Biochemist: The target is the endoribonuclease YbeY from Bacillota.

Target sequence: MSLVIDFFDETEEVKEEYVNMIRELLEKAAQMEGVEDGTELSVTFVDNERIREINRDYRGKDQPTDVISFALEDMGEGEVEIIGADMPRMLGDLIISIPRTKEQAEEYGHSFDRELGFLALHGFLHLLGYDHMTEEDEKEMFGKQKEILGAFGLRR

Starting minibinder: MYRLELDTEAAVEFADKLIENGVMNRVLARFRRILYLLKANGIERRFYVYFDDVDELRRRRER

Predicted structure:
Amino acid sequence: MSLVIDFFDETEEVKEEYVNMIRELLEKAAQMEGVEDGTELSVTFVDNERIREINRDYRGKDQPTDVISFALEDMGEGEVEIIGADMPRMLGDLIISIPRTKEQAEEYGHSFDRELGFLALHGFLHLLGYDHMTEEDEKEMFGKQKEILGAFGLRR
Amino acid sequence: MYRLELDTEAAVEFADKLIENGVMNRVLARFRRILYLLKANGIERRFYVYFDDVDELRRRRER
């Protein structure tokens, strides 16, 4: 058993084959990163207006962004007692703009599925606690992305 | 990358905002429930929200 991913497609444009590709990619990433079976996350596909509203409200920028990752992170000792030890691990939520994905795929000459997979994996690694705030953290995170994409078959 | 740092109360508000804006899924609903339990029990900690733009990531993707 692997990840429990709850997909929601607000755009109604993401074909099942792409959802299946993302599930398999994130399952591969979870295996390589040692994520416990049964760990939960959500992936929501949205249009630019939805993600722009969030970006405006929290960043003061009235423009879309490509992906938002909302991380729960691991529970502390006292939190386990409150929440219950039998609750599945929950990584958090990913919100991905489909129009931005299409625009970026076109602009950089990538297939839609390659661009979507890259964004989903990037967000997933954020949920695991990776970031790219420093040059050293950046090398680690993007090294993981390259390794996972290569093992899955979505290179460059 | 823009990293937003939230305390427990702000994280509850962010989860509510997502639900109000149509992010409708079982995992988020349970995540929100967890956040409410932490708030109700006075558990204060930090949560992170990451906003990523492809233009910022362009150099990294080309490697």

Structural biologist: Nothing here is measured in a lab; the structures and the effect of every mutation are computed predictions.

Biochemist: With F14V and D55V, does the binder attach better than before?

Structural biologist: No, it is predicted to attach less well, so the start remains the running best. Phe14, in the binder's first helix, lies against the target's Ile54, Tyr58 and Phe70, and the smaller valine loses Ile54. In the third helix, Val55 removes a like charge near target Glu107 but makes little contact. The lost hydrophobic coverage may be the cost, though neither mutation is isolated.

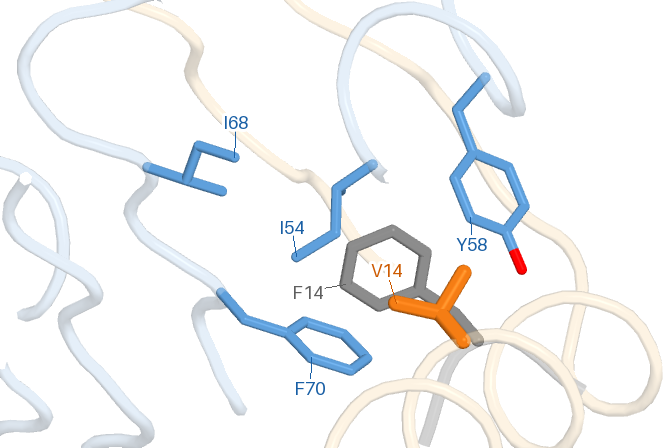
F14V beside target Ile54, Tyr58 and Phe70, with the old side chain gray, the new one orange and target residues blue. In every panel, a dashed line is a polar contact in that particular model; the text goes by what most predictions agree on, which may be fewer bonds.

Biochemist: How does the N21D, F31M variant compare with the running best?

Structural biologist: Its predicted binding is about the same, so it isn't kept. Asp21, in a loop, lets go of target Arg50, but the binder's Lys17 and Leu18 make backbone hydrogen bonds there instead. In the second helix, flexible Met31 covers much of the phenylalanine's patch, trading target Ala71 for Met90.

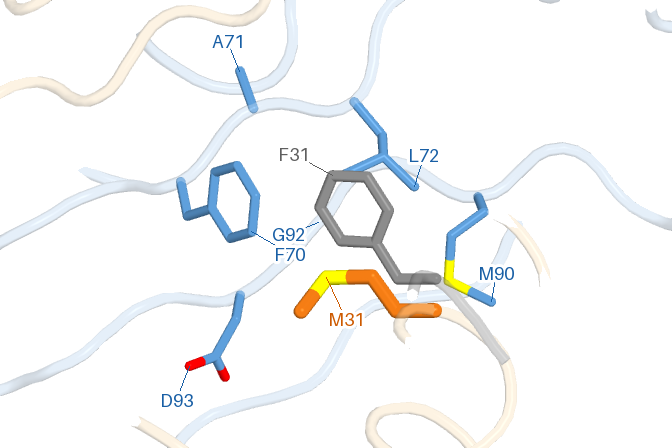
F31M with target Phe70, Ala71, Leu72, Met90 and Asp93.

Biochemist: Would K17H with Y50F help or hurt?

Structural biologist: Neither, in the prediction. His17 stays against target Tyr58 but gives up lysine's salt bridge to Asp57. Phe50, on the second strand, keeps the backbone pairing with target Ser69 and the contact with His126. Both that bridge and the tyrosine hydroxyl seem dispensable.

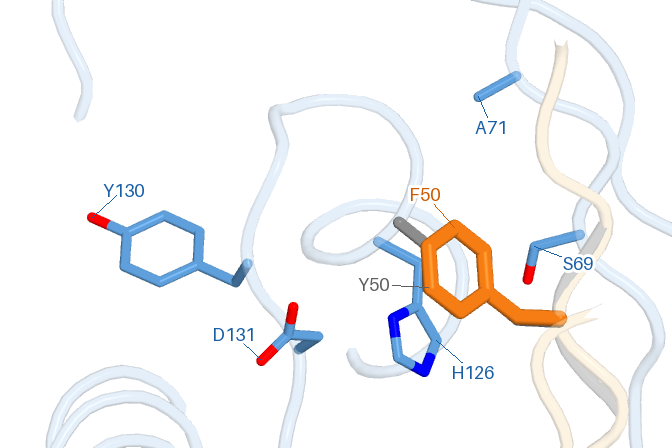
Y50F near target Ser69 and His126.

Biochemist: Would F14I and R45P be worth keeping?

Structural biologist: No, predicted binding declines sharply. Ile14, like valine, fails to reach target Ile54. The binder's loop residue Arg45 forms a salt bridge with target Glu79 and hydrogen bonds to the backbone of Leu72 and Asp74; proline can do neither and only grazes Leu72. Either loss could contribute.

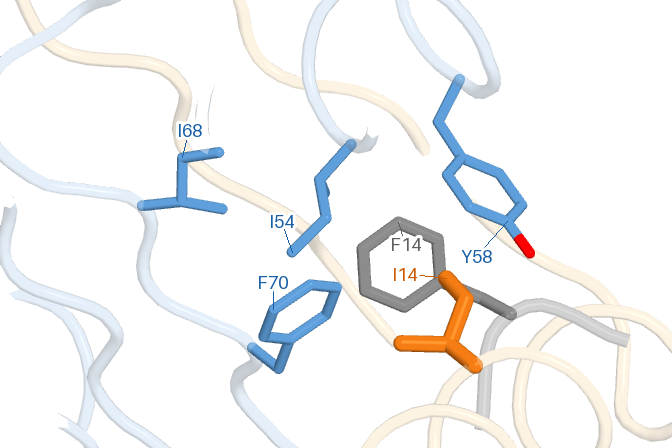
F14I among target Ile54, Tyr58, Ile68 and Phe70.

Biochemist: What happens if we go with L4I and L38M?

Structural biologist: Computed binding is roughly unchanged. Ile4, on the first strand, still meets target Tyr58, and Met38, in the second helix, still rests against Glu79. Each swaps one hydrophobic side chain for another of similar size.

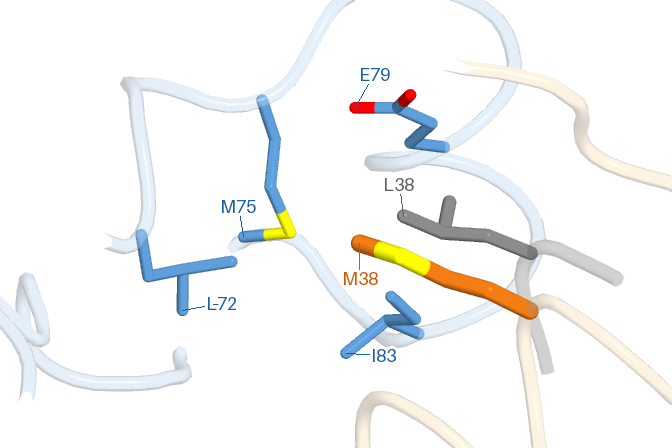
L38M near target Leu72, Met75, Glu79 and Ile83.

Biochemist: Could M1R and R60M boost affinity?

Structural biologist: No, it is expected to stay level. At the N-terminus, Arg1 abandons methionine's site against target His126, Asp131, His132 and Met133, while Met60, in the third helix, loses target Phe142. The binder's Tyr2 moves onto His132 and Met133, which may compensate.

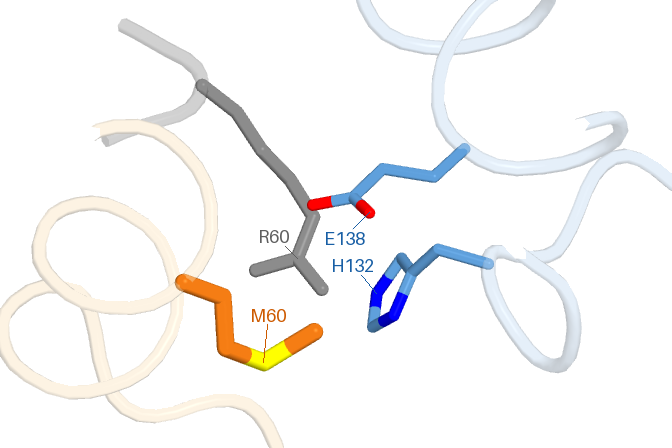
R60M near target His132 and Glu138, with the old binder laid onto the new pose.

Biochemist: Does the binder attach better after M24V and R26N?

Structural biologist: No, about as before in the model. Loop position 24 only brushes target Phe8 with either residue. Position 26, in the second helix, bonds to target Asp6 through its backbone, which asparagine supplies as well as arginine.

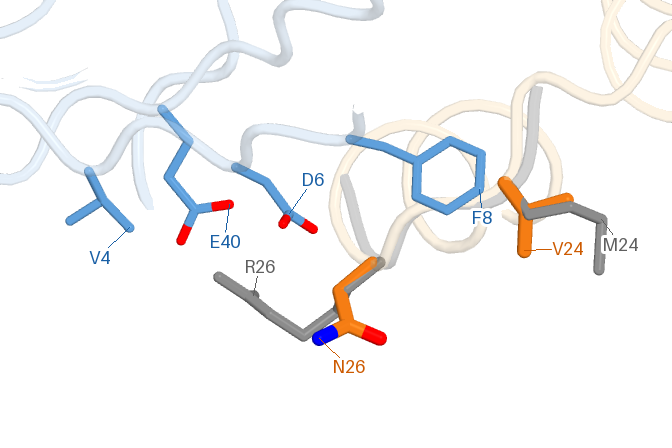
R26N and M24V near target Asp6, Phe8 and Glu40.

Biochemist: How does the E13A, Y48K variant bind?

Structural biologist: Much as the running best does, by prediction. Position 13, in the first helix, hardly meets the target either way. Lys48 preserves the second strand's backbone pairing with target Ala71 and adds a salt bridge to Glu73. That brings no evident gain, perhaps because water competes for both charges.

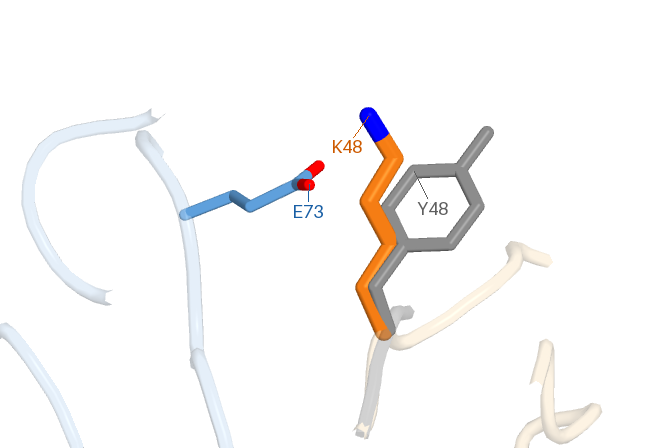
Y48K with target Glu73.

Biochemist: Do F51Y and R58K help or hurt?

Structural biologist: Neither is the predicted answer. Tyr51, on the second strand, keeps phenylalanine's contacts with target Asn55, Arg59 and Ile68, though it loses Ile54. Lys58, in the third helix, lies against target Tyr108 as arginine does. Both largely conserve the chemistry.

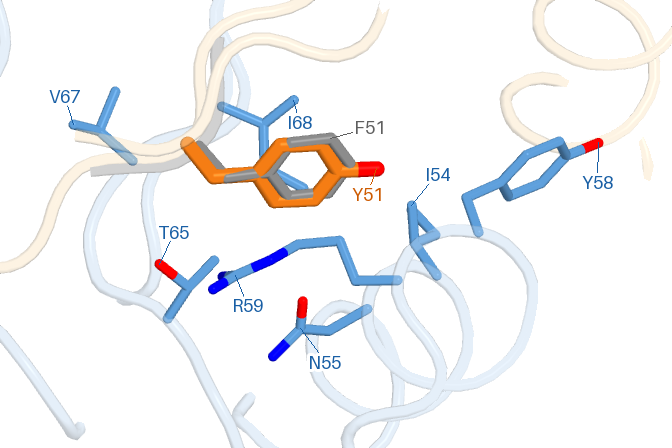
F51Y among target Ile54, Asn55, Arg59 and Ile68.

Biochemist: Are L38F and L57H worth adopting?

Structural biologist: Not especially; modelled binding barely changes. The larger Phe38 reaches target Ile83 as well as Glu79. His57, in the third helix, retains leucine's contact with target Phe142 and hydrogen-bonds to Glu138. Small losses along the binder's second helix may offset these additions.

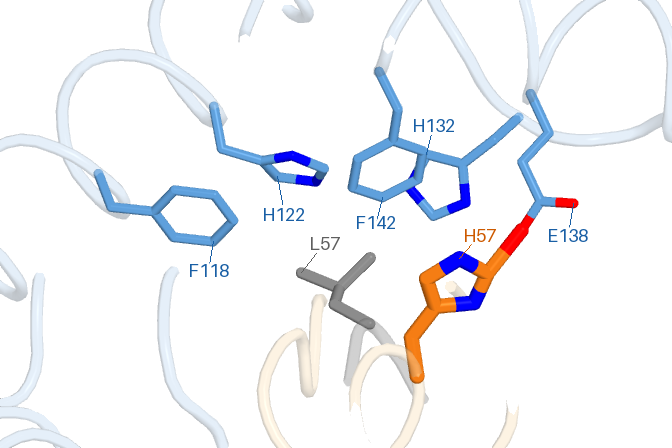
L57H near target His132, Glu138 and Phe142.

Biochemist: What happens with F51W and D53K?

Structural biologist: Predicted binding gets weaker. Trp51 loses target Ile54 but adds Tyr58, Thr65 and a hydrogen bond to Asn55. Lys53, in the following loop, removes a like charge near target Asp66 while making only glancing contact. That sounds favorable, but the binder's Asp52, between them, loses its backbone bond to target Thr65, so the pair may disturb the strand's seating.

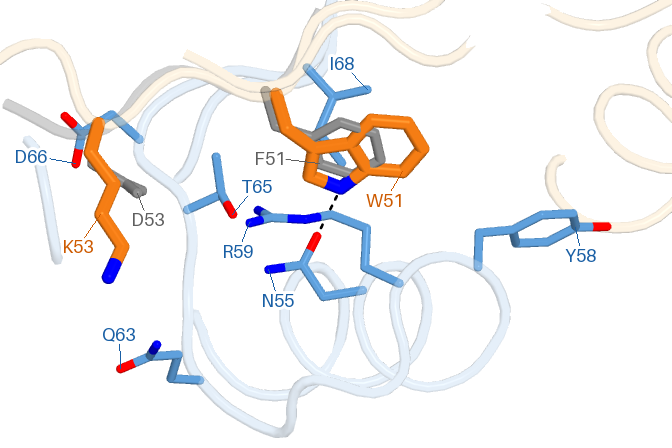
F51W and D53K with target Asn55, Tyr58, Arg59, Thr65 and Asp66.

Biochemist: Could N21D with L57M raise affinity?

Structural biologist: No, it likely stays level in the model, leaving the start as the running best. Asp21 again releases target Arg50, and the binder's Leu18 bonds there instead. Met57 keeps target Phe142 and extends to His122. Position 57 appears tolerant, with every residue tried still meeting Phe142.

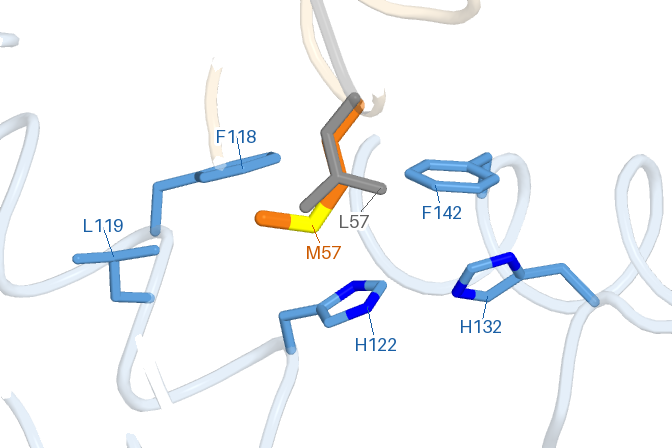
L57M near target Phe118, His122 and Phe142.

Biochemist: Is attachment better with F14A and F47Y?

Structural biologist: No, it is predicted to be far weaker. Ala14 holds target Tyr58 but loses both Ile54 and Phe70, and the binder's Leu18 shifts toward them, leaving Ile95. Tyr47, on the second strand, keeps phenylalanine's contact with target Leu72. Every variant that shrinks Phe14 fares worse, which suggests the ring matters, although each carries a second mutation.

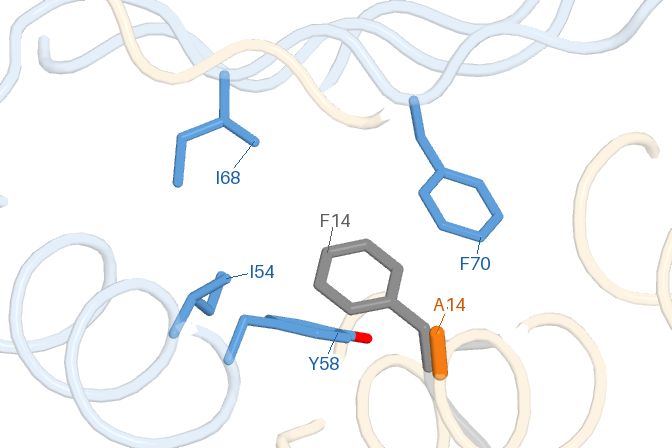
F14A with target Ile54, Tyr58 and Phe70.

Biochemist: How does the V54G, R58Y variant compare?

Structural biologist: It is predicted to bind more tightly and becomes the running best. Both positions are in the third helix. Gly54 keeps the backbone bond to target Asp66 and adds one to Gln104, perhaps because removing the side chain allows a closer approach. Tyr58 reaches target His110 as well as Tyr108, setting a ring among rings. The credit can't be divided between them.

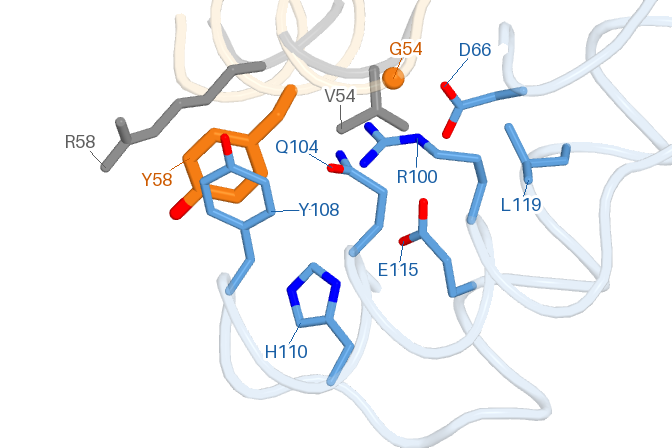
V54G and R58Y with target Asp66, Gln104, Tyr108 and His110.

Biochemist: On that new background, would R3N and L18S help or hurt?

Structural biologist: Hurt, and badly, according to the prediction. Asn3, on the first strand, loses arginine's salt bridge to target Asp131. In the first helix, Leu18 contacts target Ile95 and bonds to Arg50 through its backbone, whereas small, polar serine holds neither. The binder's Ala11, Phe14 and Lys17 also lose contacts, suggesting that the whole helix loosens.

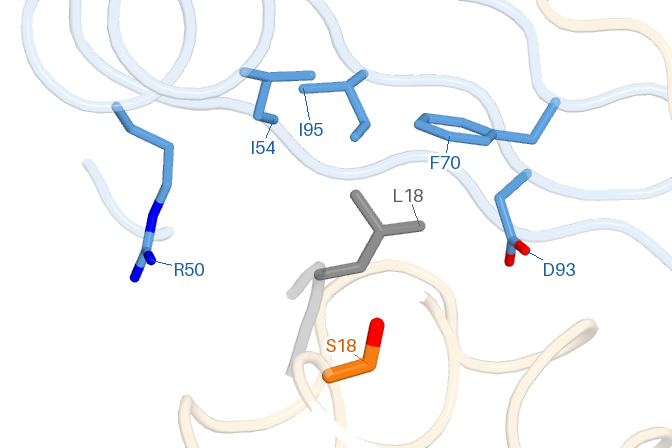
L18S near target Arg50, Ile54, Phe70 and Ile95.

Biochemist: Would I34M and F47L be worth keeping?

Structural biologist: No, computed binding declines. Met34, in the second helix, meets the same target residues as isoleucine: Leu72, Ile83 and Met90. Leu47 keeps target Leu72 and adds Phe70. The binder's Arg26 loses a salt bridge to target Glu40, but the contacts don't clearly explain the decline.

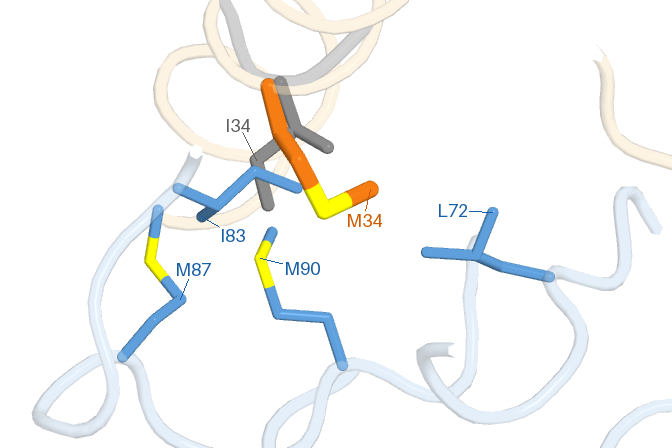
I34M among target Leu72, Ile83, Met87 and Met90.

Biochemist: What do Y2E and N41L do to binding?

Structural biologist: It weakens in the prediction, so the V54G, R58Y design stays the running best. Glu2, on the first strand, keeps tyrosine's contact with target Arg59 and adds a salt bridge. Leu41, in the second helix, meets target Ile82 as asparagine does, though the binder's Ile43 loses that contact. The cause is unclear, but a new charge pair evidently guarantees nothing.

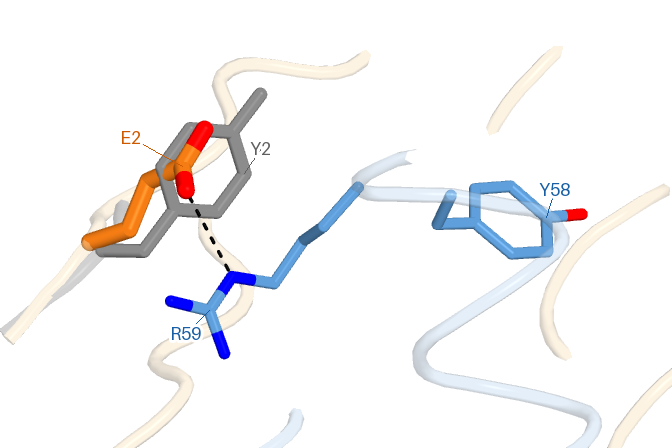
Y2E beside target Tyr58 and Arg59.

Biochemist: Could F31H and I34F boost affinity?

Structural biologist: Yes, they are predicted to, and this variant becomes the running best. His31 gives up target Phe70 but keeps Leu72, gains Met90 and hydrogen-bonds to Glu40 and Asp93. A polar ring plausibly suits this partly acidic patch better than phenylalanine. Phe34 leaves target Leu72 and Ile83 to lie against Met87 and Met90, whose flexible side chains are good partners for aromatics. Neighboring binder residues pick up Leu72 and Ile83. Again, neither mutation is isolated.

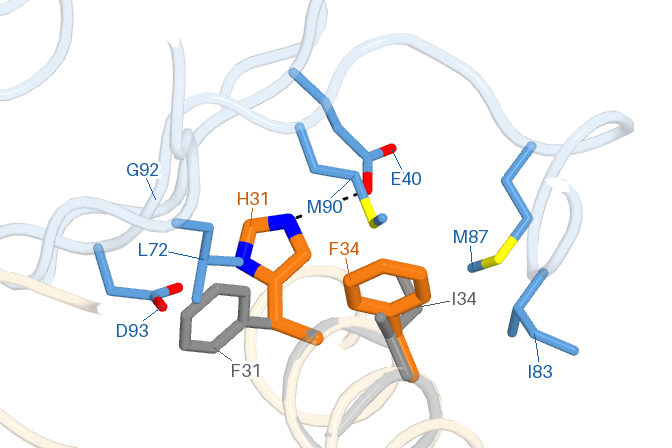
F31H and I34F with target Glu40, Leu72, Met87, Met90 and Asp93.

Biochemist: Which design is best overall?

Structural biologist: The one carrying F31H, I34F, V54G and R58Y. It is predicted to bind far better than the start, with a confidently modelled interface.

Final sequence: MYRLELDTEAAVEFADKLIENGVMNRVLARHRRFLYLLKANGIERRFYVYFDDGDELYRRRER

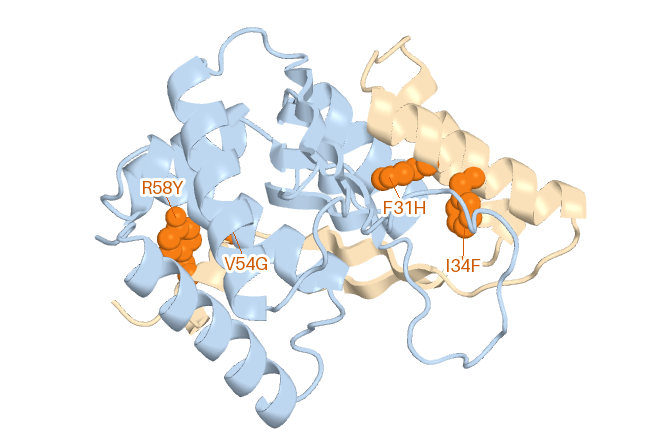
The whole final complex, with the target pale blue, the binder pale orange and the side chains that differ from the start as orange spheres.

Biochemist: So what does this target want from a binder?

Structural biologist: The predictions favor a binder strand whose backbone pairs with the target's at Asp66, Val67, Ser69 and Ala71, with binder Asp52 hydrogen-bonding to target His122, His126 and His132. The first helix appears to need a large ring at 14 against target Ile54, Tyr58 and Phe70, and a hydrophobic residue at 18 against Ile95.

In the second helix, they favor a hydrogen-bonding ring at 31 for target Glu40 and Asp93, together with an aromatic at 34 for Met87 and Met90. In the third, they favor glycine at 54, by target Asp66, together with tyrosine at 58 against Tyr108 and His110. Binder positions 21, 24, 38 and 57 look tolerant of the substitutions tried.

Since every mutation comes paired, the warnings are inferences: avoid shrinking the binder's Phe14 or Leu18, removing its Arg3 or Arg45, or combining tryptophan at 51 with lysine at 53. Extra salt bridges are no substitute for these contacts, as neither the one to target Glu73 nor the one from Glu2 to target Arg59 comes with better predicted binding.